An isoleucine on one helix of the Streptosporangium acyl carrier protein sits where the two chains of the starting antibody Fv meet the target. A serine and an aspartate lie just before it, and an arginine follows one turn later.

Target: MELNERVTETVIRLLADVLPGGMDLTPQSSLREHGLDSISAVRVWFELQREFSLDLPVEKLGECANPAQLAACVIEELDGAPEGGPHGEPREGHSQPT

Starting Fv: VH: QVQLQESGAELVRPGASVKLSCKASGYTSAFSSMNWVKQRPGQGLEWIGNINPDTGIINYNQKFKDKATLTVDKSSNTAYIQLSSPTSEDSAVYYCTRDERAHTYWGQGTTLTVSA VL: DIQLTQSPALMSASPGEKVTMTCSASSSVVDVYWYQQKPRSSPKPWIYLTSKLASGVPARFSGSGSGTSYSLTISSMEAEDAATYYCQQHKKGTSTFGGGTKLELK

A model of the two together, with the target as the first chain:
Amino acid sequence: MELNERVTETVIRLLADVLPGGMDLTPQSSLREHGLDSISAVRVWFELQREFSLDLPVEKLGECANPAQLAACVIEELDGAPEGGPHGEPREGHSQPT
Amino acid sequence: QVQLQESGAELVRPGASVKLSCKASGYTSAFSSMNWVKQRPGQGLEWIGNINPDTGIINYNQKFKDKATLTVDKSSNTAYIQLSSPTSEDSAVYYCTRDERAHTYWGQGTTLTVSA
Amino acid sequence: DIQLTQSPALMSASPGEKVTMTCSASSSVVDVYWYQQKPRSSPKPWIYLTSKLASGVPARFSGSGSGTSYSLTISSMEAEDAATYYCQQHKKGTSTFGGGTKLELK
């Protein structure tokens, strides 16, 4: 199975677990119209980072209108991902020096 | 940062219409929904439902489907909850919340008292 | 709807004691969130995505779990930790809270 097809399948599977009516998702389905919320988006983002061992910028979630675009974001990061830094910050804007 | 400003405390008679409000200010995202949470005196938290201000999508806890109506005024960034036929069981603090990424913002709560 | 059962409903701990409370789901969930609430105050975000500490939460707190079984642990009780703790889950656009665990200072 081609990488693009595998990534797209994984994205749709993770989204189906969190979205209402997720069984009807296609790569072109509108994430907004399917009720993607902030909690579910962060959850999918964390799972994608773990699944593919990459550091996916969280702001990309807000730029993706459908599963195909999210898959493209993942593939772009895989192509450019440096070895040895797979995890991003899951916490948004609230990390303080500790 | 998101700030949530809830309407003031309400004292109503049973059956009187009641509508509580929550105005969000600060940066909010398109994925973010306004939630409502009920807490009776000395009791736990109950999620009532949410509404996405951009899409109008509403989700209800089944327990509250016939009690609560959620609406939003997008131009004022204000969410509303209307309670039908209030009884003493509806006397509680009502919180509005908003999930922004992994952080949940809470209003300070609105106390509703339904007098017997 | 998914039910969350928190145990125990009420517990006490002396300063320095390890505290563990649980949140059990009626069916499998992906993650739970924890909130701390003190009297006359709104709940505060405490733990998100099962194990990640919210901003400002002391490192003595931790969360763990998967599937139907989740927990919040305080490695060493402090007086300021006396509060009620609620778990919450999100699934398919809806949400549920547990009934709470009230933690008292012994």

That isoleucine is Ile39, with numbering running sequentially along each chain rather than by an antibody scheme. The structures and binding effects here are a prediction model's best guesses, not measurements. Each trial alters the best design so far, called the parent.

## Trial 1: CDR-H2 and CDR-L3

Computationally, the binder carrying heavy-chain Thr55→Ser/light-chain Lys91→Tyr binds better than the parent and replaces it. The smaller serine only grazes target Arg32, where threonine rested against it, and neither residue at position 91 makes a steady contact. The contacts do not explain the gain.

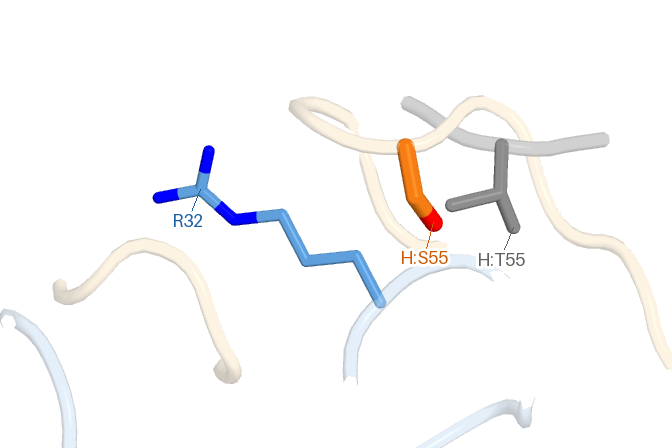
Heavy-chain Thr55→Ser beside target Arg32, with the old side chain gray, the new one orange and the target blue. Dashes in these pictures mark polar contacts in a single prediction; only those that persist from model to model count as bonds in the text.

## Trial 2: An aspartate and a histidine

The heavy-chain Asp54→Tyr/light-chain His90→Val variant is predicted to be a far weaker binder, and the parent stays. Asp54 forms a salt bridge with target Arg32, and His90 lies against target Ile39. The variant cannot be placed reliably on the target, and losing either interaction could be responsible.

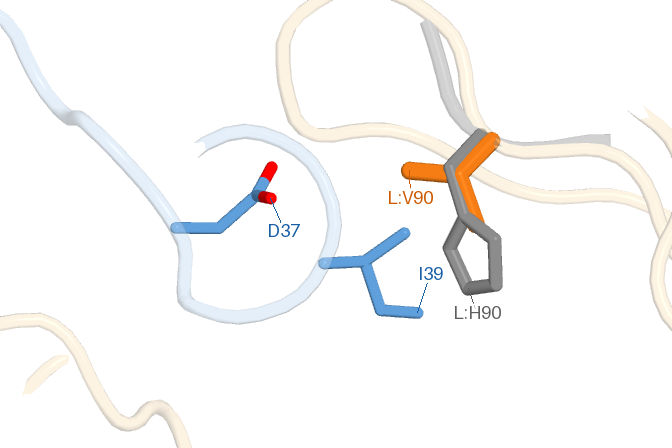
Light-chain His90→Val with target Asp37 and Ile39.

## Trial 3: Larger light-chain residues

Light-chain Val30→Met/His90→Tyr leaves predicted binding about where it was and is not kept. Methionine retains the contact with target Arg43 and reaches Val18. Tyrosine still meets target Ile39 and adds a hydrogen bond to Asp37. Another ring seems acceptable at position 90, though the extra contacts bring no clear benefit.

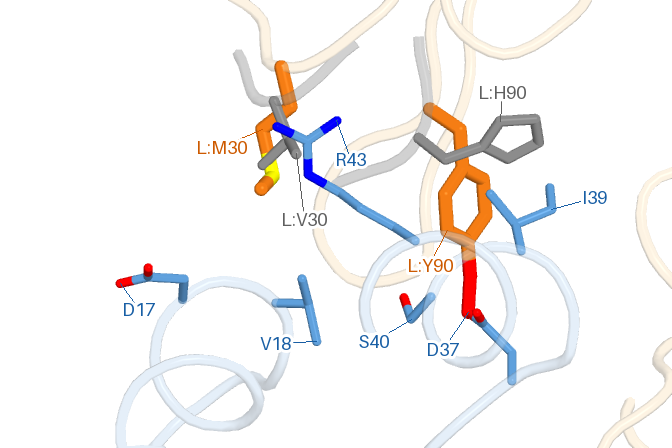
Light-chain Val30→Met/His90→Tyr with target Val18, Asp37, Ile39 and Arg43.

## Trial 4: Glycine in CDR-L3

With light-chain His90→Gly, modelled binding compares unfavorably with the parent, which stays. Glycine has no side chain to offer target Ile39, and the binding geometry becomes uncertain. This lone substitution suggests that the histidine matters, whether by covering Ile39 or by keeping the loop less flexible.

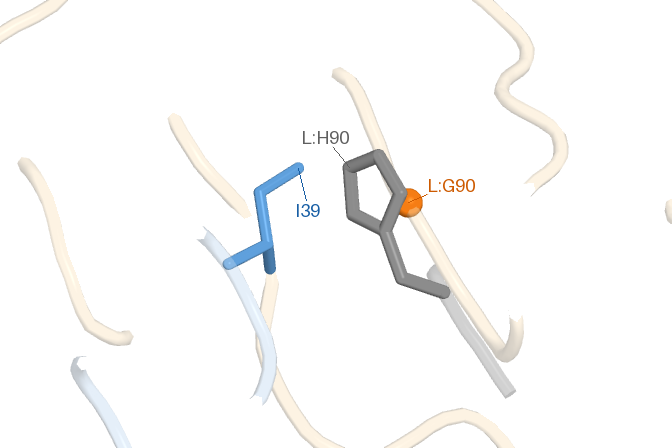
Light-chain His90→Gly beside target Ile39.

## Trial 5: A pair in CDR-L1

The light-chain Asp31→Leu/Tyr33→His variant is computed to bind much more weakly and is dropped. In the parent, Asp31 pairs with the charge of target Arg43 while Tyr33 leans on target Ile39. Leucine cannot form that salt bridge, and histidine offers a smaller, more polar ring. With no dependable pose, either explanation remains an inference.

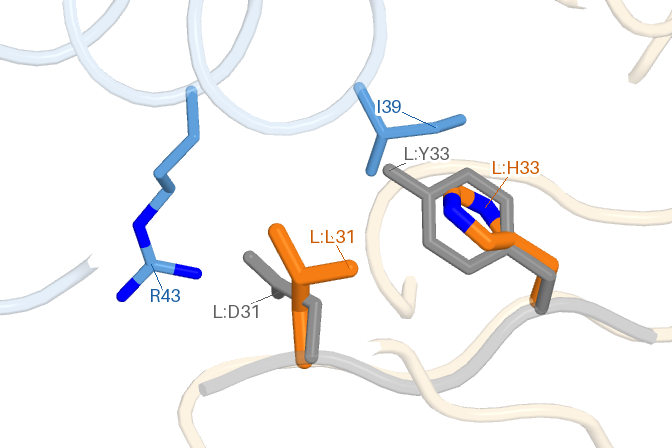
Light-chain Asp31→Leu/Tyr33→His laid onto the parent's pose, with target Ile39 and Arg43.

## Trial 6: CDR-H1 and CDR-H2

Heavy-chain Phe31→Tyr/Asp54→Gln shifts predicted binding unfavorably, so the parent stays. Tyrosine keeps the phenylalanine's contacts, adds target Leu31 and Arg32, and hydrogen-bonds to the backbone of target Cys64. Neutral glutamine, however, gives up the salt bridge to Arg32 and finds no steady partner. That loss plausibly outweighs anything tyrosine adds.

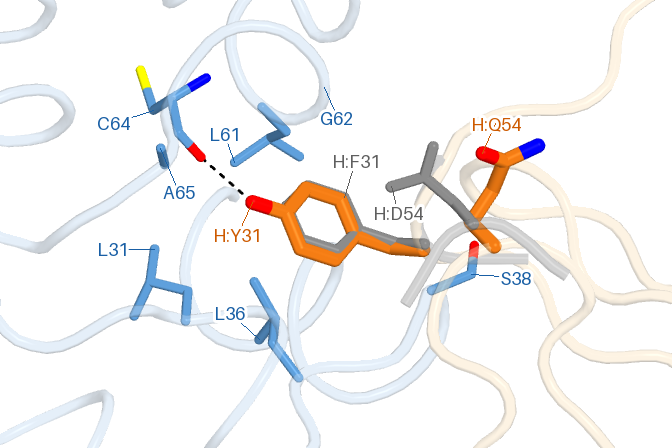
Heavy-chain Phe31→Tyr/Asp54→Gln with target Leu31, Leu36, Ser38, Gly62 and Cys64.

## Trial 7: Both CDR3 loops

Computationally, the binder carrying heavy-chain Ala102→Ile/light-chain His90→Met binds far worse than the parent and is discarded. The original alanine touches target Val42 and the histidine touches Ile39, but their replacements cannot be confidently located. Losing the ring at position 90 fits the earlier results, although the branched isoleucine may also contribute.

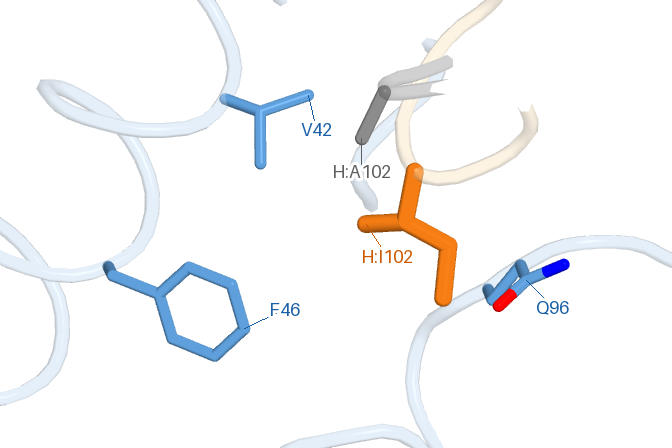
Heavy-chain Ala102→Ile with target Val42 and Phe46.

## Trial 8: Tryptophan in CDR-H3

The heavy-chain Arg101→Trp variant is predicted to be the stronger binder and becomes the parent. Arginine lies along target Val58 and Glu59, forming a salt bridge with the latter. Tryptophan keeps both neighbors, spreads across target Ser38, Ala41, Val42 and Gly62, and makes a backbone hydrogen bond to Ser38. Covering this largely nonpolar patch appears to be worth more than the charge pair.

Nearby, target Val42 loses heavy-chain Ala102 as a partner and gains light-chain Leu49.

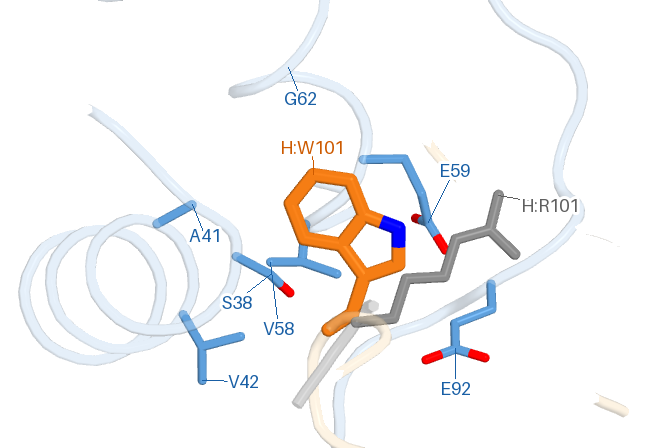
Heavy-chain Arg101→Trp with target Ser38, Ala41, Val42, Val58, Glu59 and Gly62.

## Trial 9: CDR-H3 and the framework

Heavy-chain Asp99→Tyr/light-chain Tyr48→Thr leaves computed binding essentially unchanged and is not carried forward. Like aspartate, tyrosine at 99 touches target Ile39 and makes a backbone hydrogen bond to Ser38, which may explain the tolerance. Framework position 48 has no lasting target contact before or after.

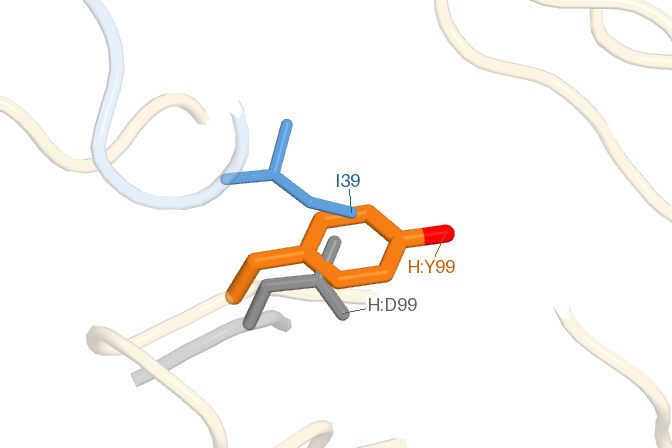
Heavy-chain Asp99→Tyr beside target Ile39.

## Trial 10: Two larger hydrophobic residues

With heavy-chain Ser29→Phe/Ala102→Leu, modelled binding compares favorably with the parent, and both are kept. Leucine settles against target Val42, which alanine now scarcely reaches, while position 29 has no steady contact in either form. Elsewhere, heavy-chain Phe31 reaches target Leu31, heavy-chain Trp101 reaches target Leu61, and light-chain His90 hydrogen-bonds to target Asp37. Filling the gap at Val42 is a likely contributor, but neither substitution is tested alone.

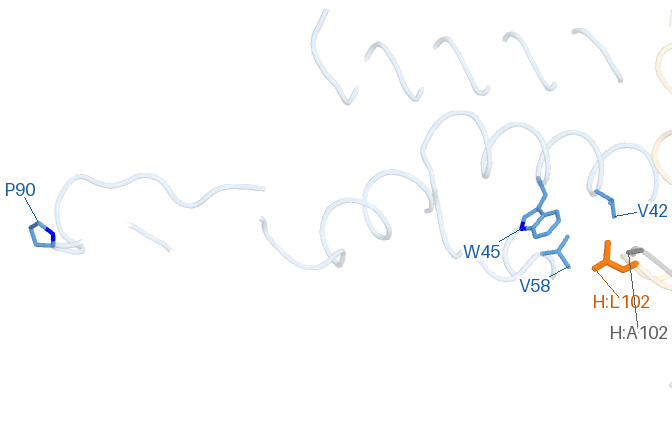
Heavy-chain Ala102→Leu with target Val42, Trp45 and Val58.

## Trial 11: Two conservative swaps

The light-chain Val29→Ile/Lys92→Arg variant is expected to be the weaker binder and is set aside. Position 29 still has no steady partner. Lysine runs along target Val18, Leu19 and Pro20, whereas arginine touches Asp17 and Leu19 and hydrogen-bonds to the backbone of Ala16 and Leu19. Those bonds may not repay the lost nonpolar contact, especially as light-chain His90 also lets go of target Asp37.

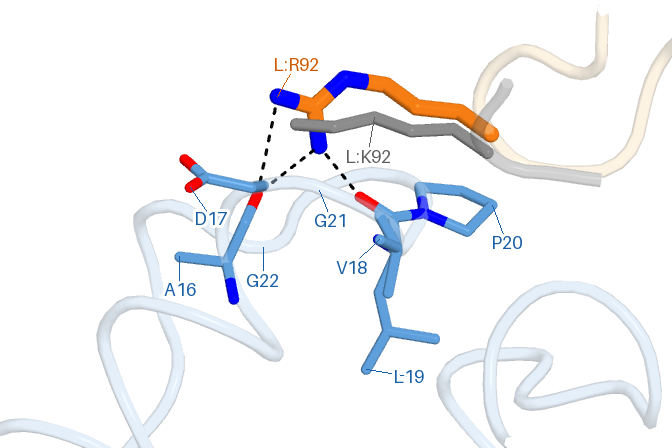
Light-chain Lys92→Arg near target Ala16 through Gly22, with the parent laid onto the new pose.

## Trial 12: Both CDR2 loops

Heavy-chain Asp54→Ser/light-chain Leu49→Phe moves predicted binding in the unfavorable direction, and the parent stays. Serine hydrogen-bonds to target Arg32 but cannot match its charge. Phenylalanine meets target Val42 in place of leucine's Arg43 and Phe46, and light-chain His90 again loses target Asp37. Either substitution could carry the cost.

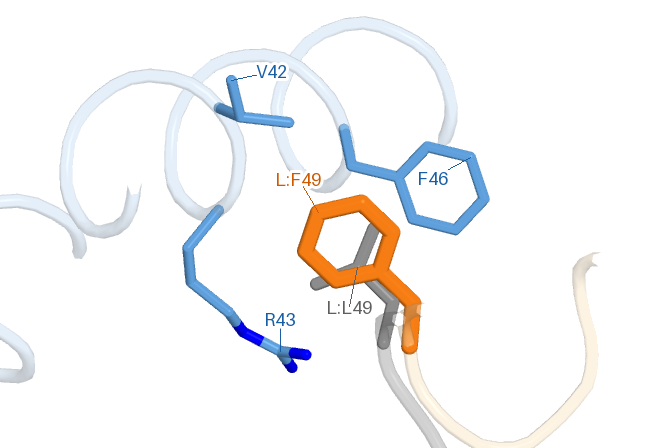
Light-chain Leu49→Phe with target Val42, Arg43 and Phe46.

## Trial 13: Two threonines

Computationally, the binder carrying heavy-chain Ser33→Thr/His103→Thr binds better and becomes the parent. Neither original residue holds a steady target contact, Thr33 only brushes target Asp37, and Thr103 stays clear. The effect may be indirect, through loop shape: heavy-chain Phe29 now meets target Ser38, and heavy-chain Trp101 trades target Ala41 for Val42.

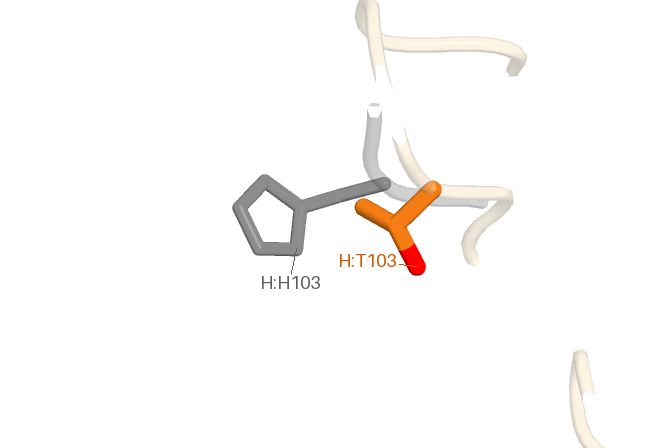
Heavy-chain His103→Thr, with no target residue close enough to draw.

## Trial 14: CDR-H1 and CDR-L3

The heavy-chain Phe31→Ile/light-chain His90→Arg variant is predicted to bind far more weakly and is dropped. Isoleucine keeps the backbone hydrogen bond with target Ser38 but loses Leu31, Leu36 and Gly62. Arginine stays on target Ile39 but gives up the bond to Asp37. Heavy-chain Trp101 also slips off target Leu61 and Gly62, suggesting that the disturbance spreads.

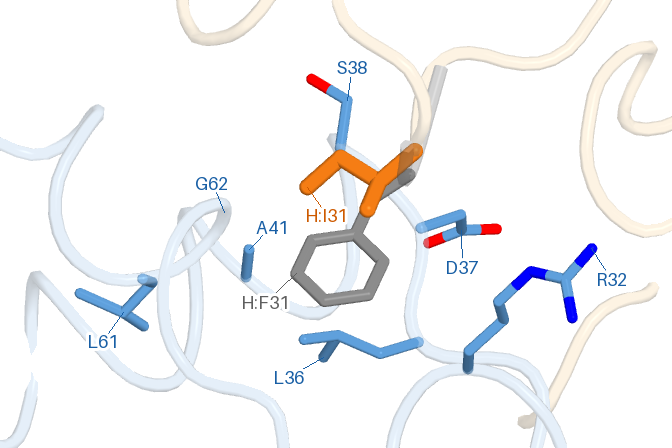
Heavy-chain Phe31→Ile with target Leu36, Asp37, Ser38 and Gly62.

## Trial 15: The CDR3 loops again

Heavy-chain Glu100→Phe/light-chain Tyr91→His shifts modelled binding unfavorably and is not kept. Glutamate skims target Ser38, whereas phenylalanine meets Ser95 near the target's C-terminus. Histidine loses tyrosine's faint contact with target Asp17. The cost may lie elsewhere, as heavy-chain Ile57 leaves target Glu33 and light-chain His90 leaves target Asp37.

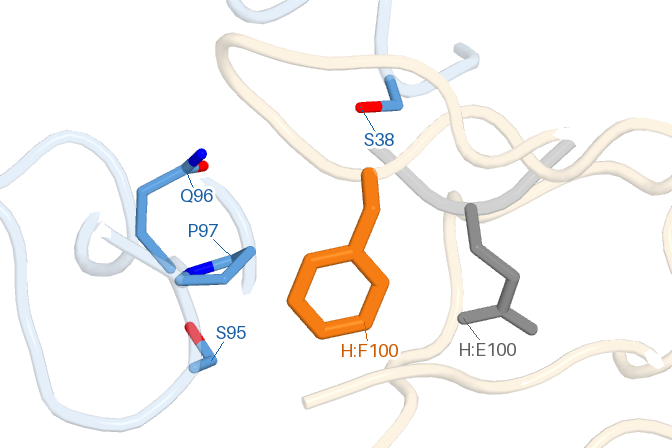
Heavy-chain Glu100→Phe with target Ser38, Ser95, Gln96 and Pro97.

## What the predictions favor

The best design comes from trial 13 and is predicted to bind far better than the start, with a confidently modelled interface. It carries heavy-chain Ser29→Phe/Ser33→Thr/Thr55→Ser/Arg101→Trp/Ala102→Leu/His103→Thr and light-chain Lys91→Tyr.

Final Fv: VH: QVQLQESGAELVRPGASVKLSCKASGYTFAFSTMNWVKQRPGQGLEWIGNINPDSGIINYNQKFKDKATLTVDKSSNTAYIQLSSPTSEDSAVYYCTRDEWLTTYWGQGTTLTVSA VL: DIQLTQSPALMSASPGEKVTMTCSASSSVVDVYWYQQKPRSSPKPWIYLTSKLASGVPARFSGSGSGTSYSLTISSMEAEDAATYYCQQHYKGTSTFGGGTKLELK

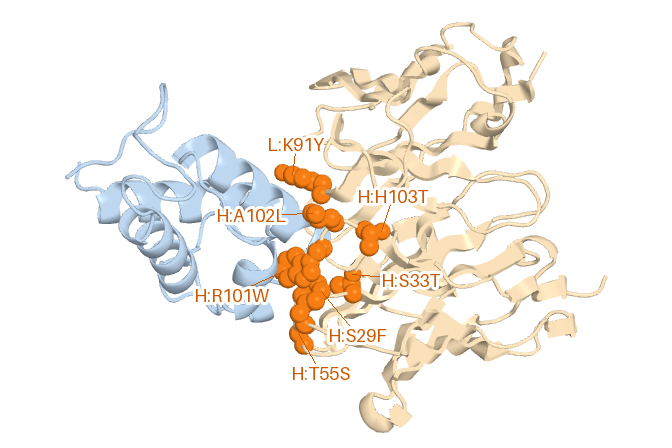
The final complex, with the target pale blue, the binder pale orange and side chains that differ from the start as orange spheres.

The predictions favor broad nonpolar cover around the target's Ile39 helix. Heavy-chain Trp101, spanning target Val42, Val58 and Leu61, is the clearest case because it is tested alone. Beside it, the favored design has leucine at heavy-chain 102 and an aromatic ring at heavy-chain 31, whose backbone bonds to target Ser38. At Ile39 itself, light-chain Tyr33 supplies one ring, and light-chain 90 seems to prefer another that can hydrogen-bond to target Asp37, either histidine or tyrosine.

Around this center, the predictions favor an aspartate for each of two target arginines: heavy-chain Asp54 for Arg32 and light-chain Asp31 for Arg43. Light-chain Leu49 covers target Phe46, and light-chain Lys92 lies along target Val18 to Pro20.

The changes to avoid, judging mostly from paired substitutions, are neutralizing those aspartates, removing the rings at heavy-chain 31 or light-chain 90, and adding new contacts at the expense of these central ones.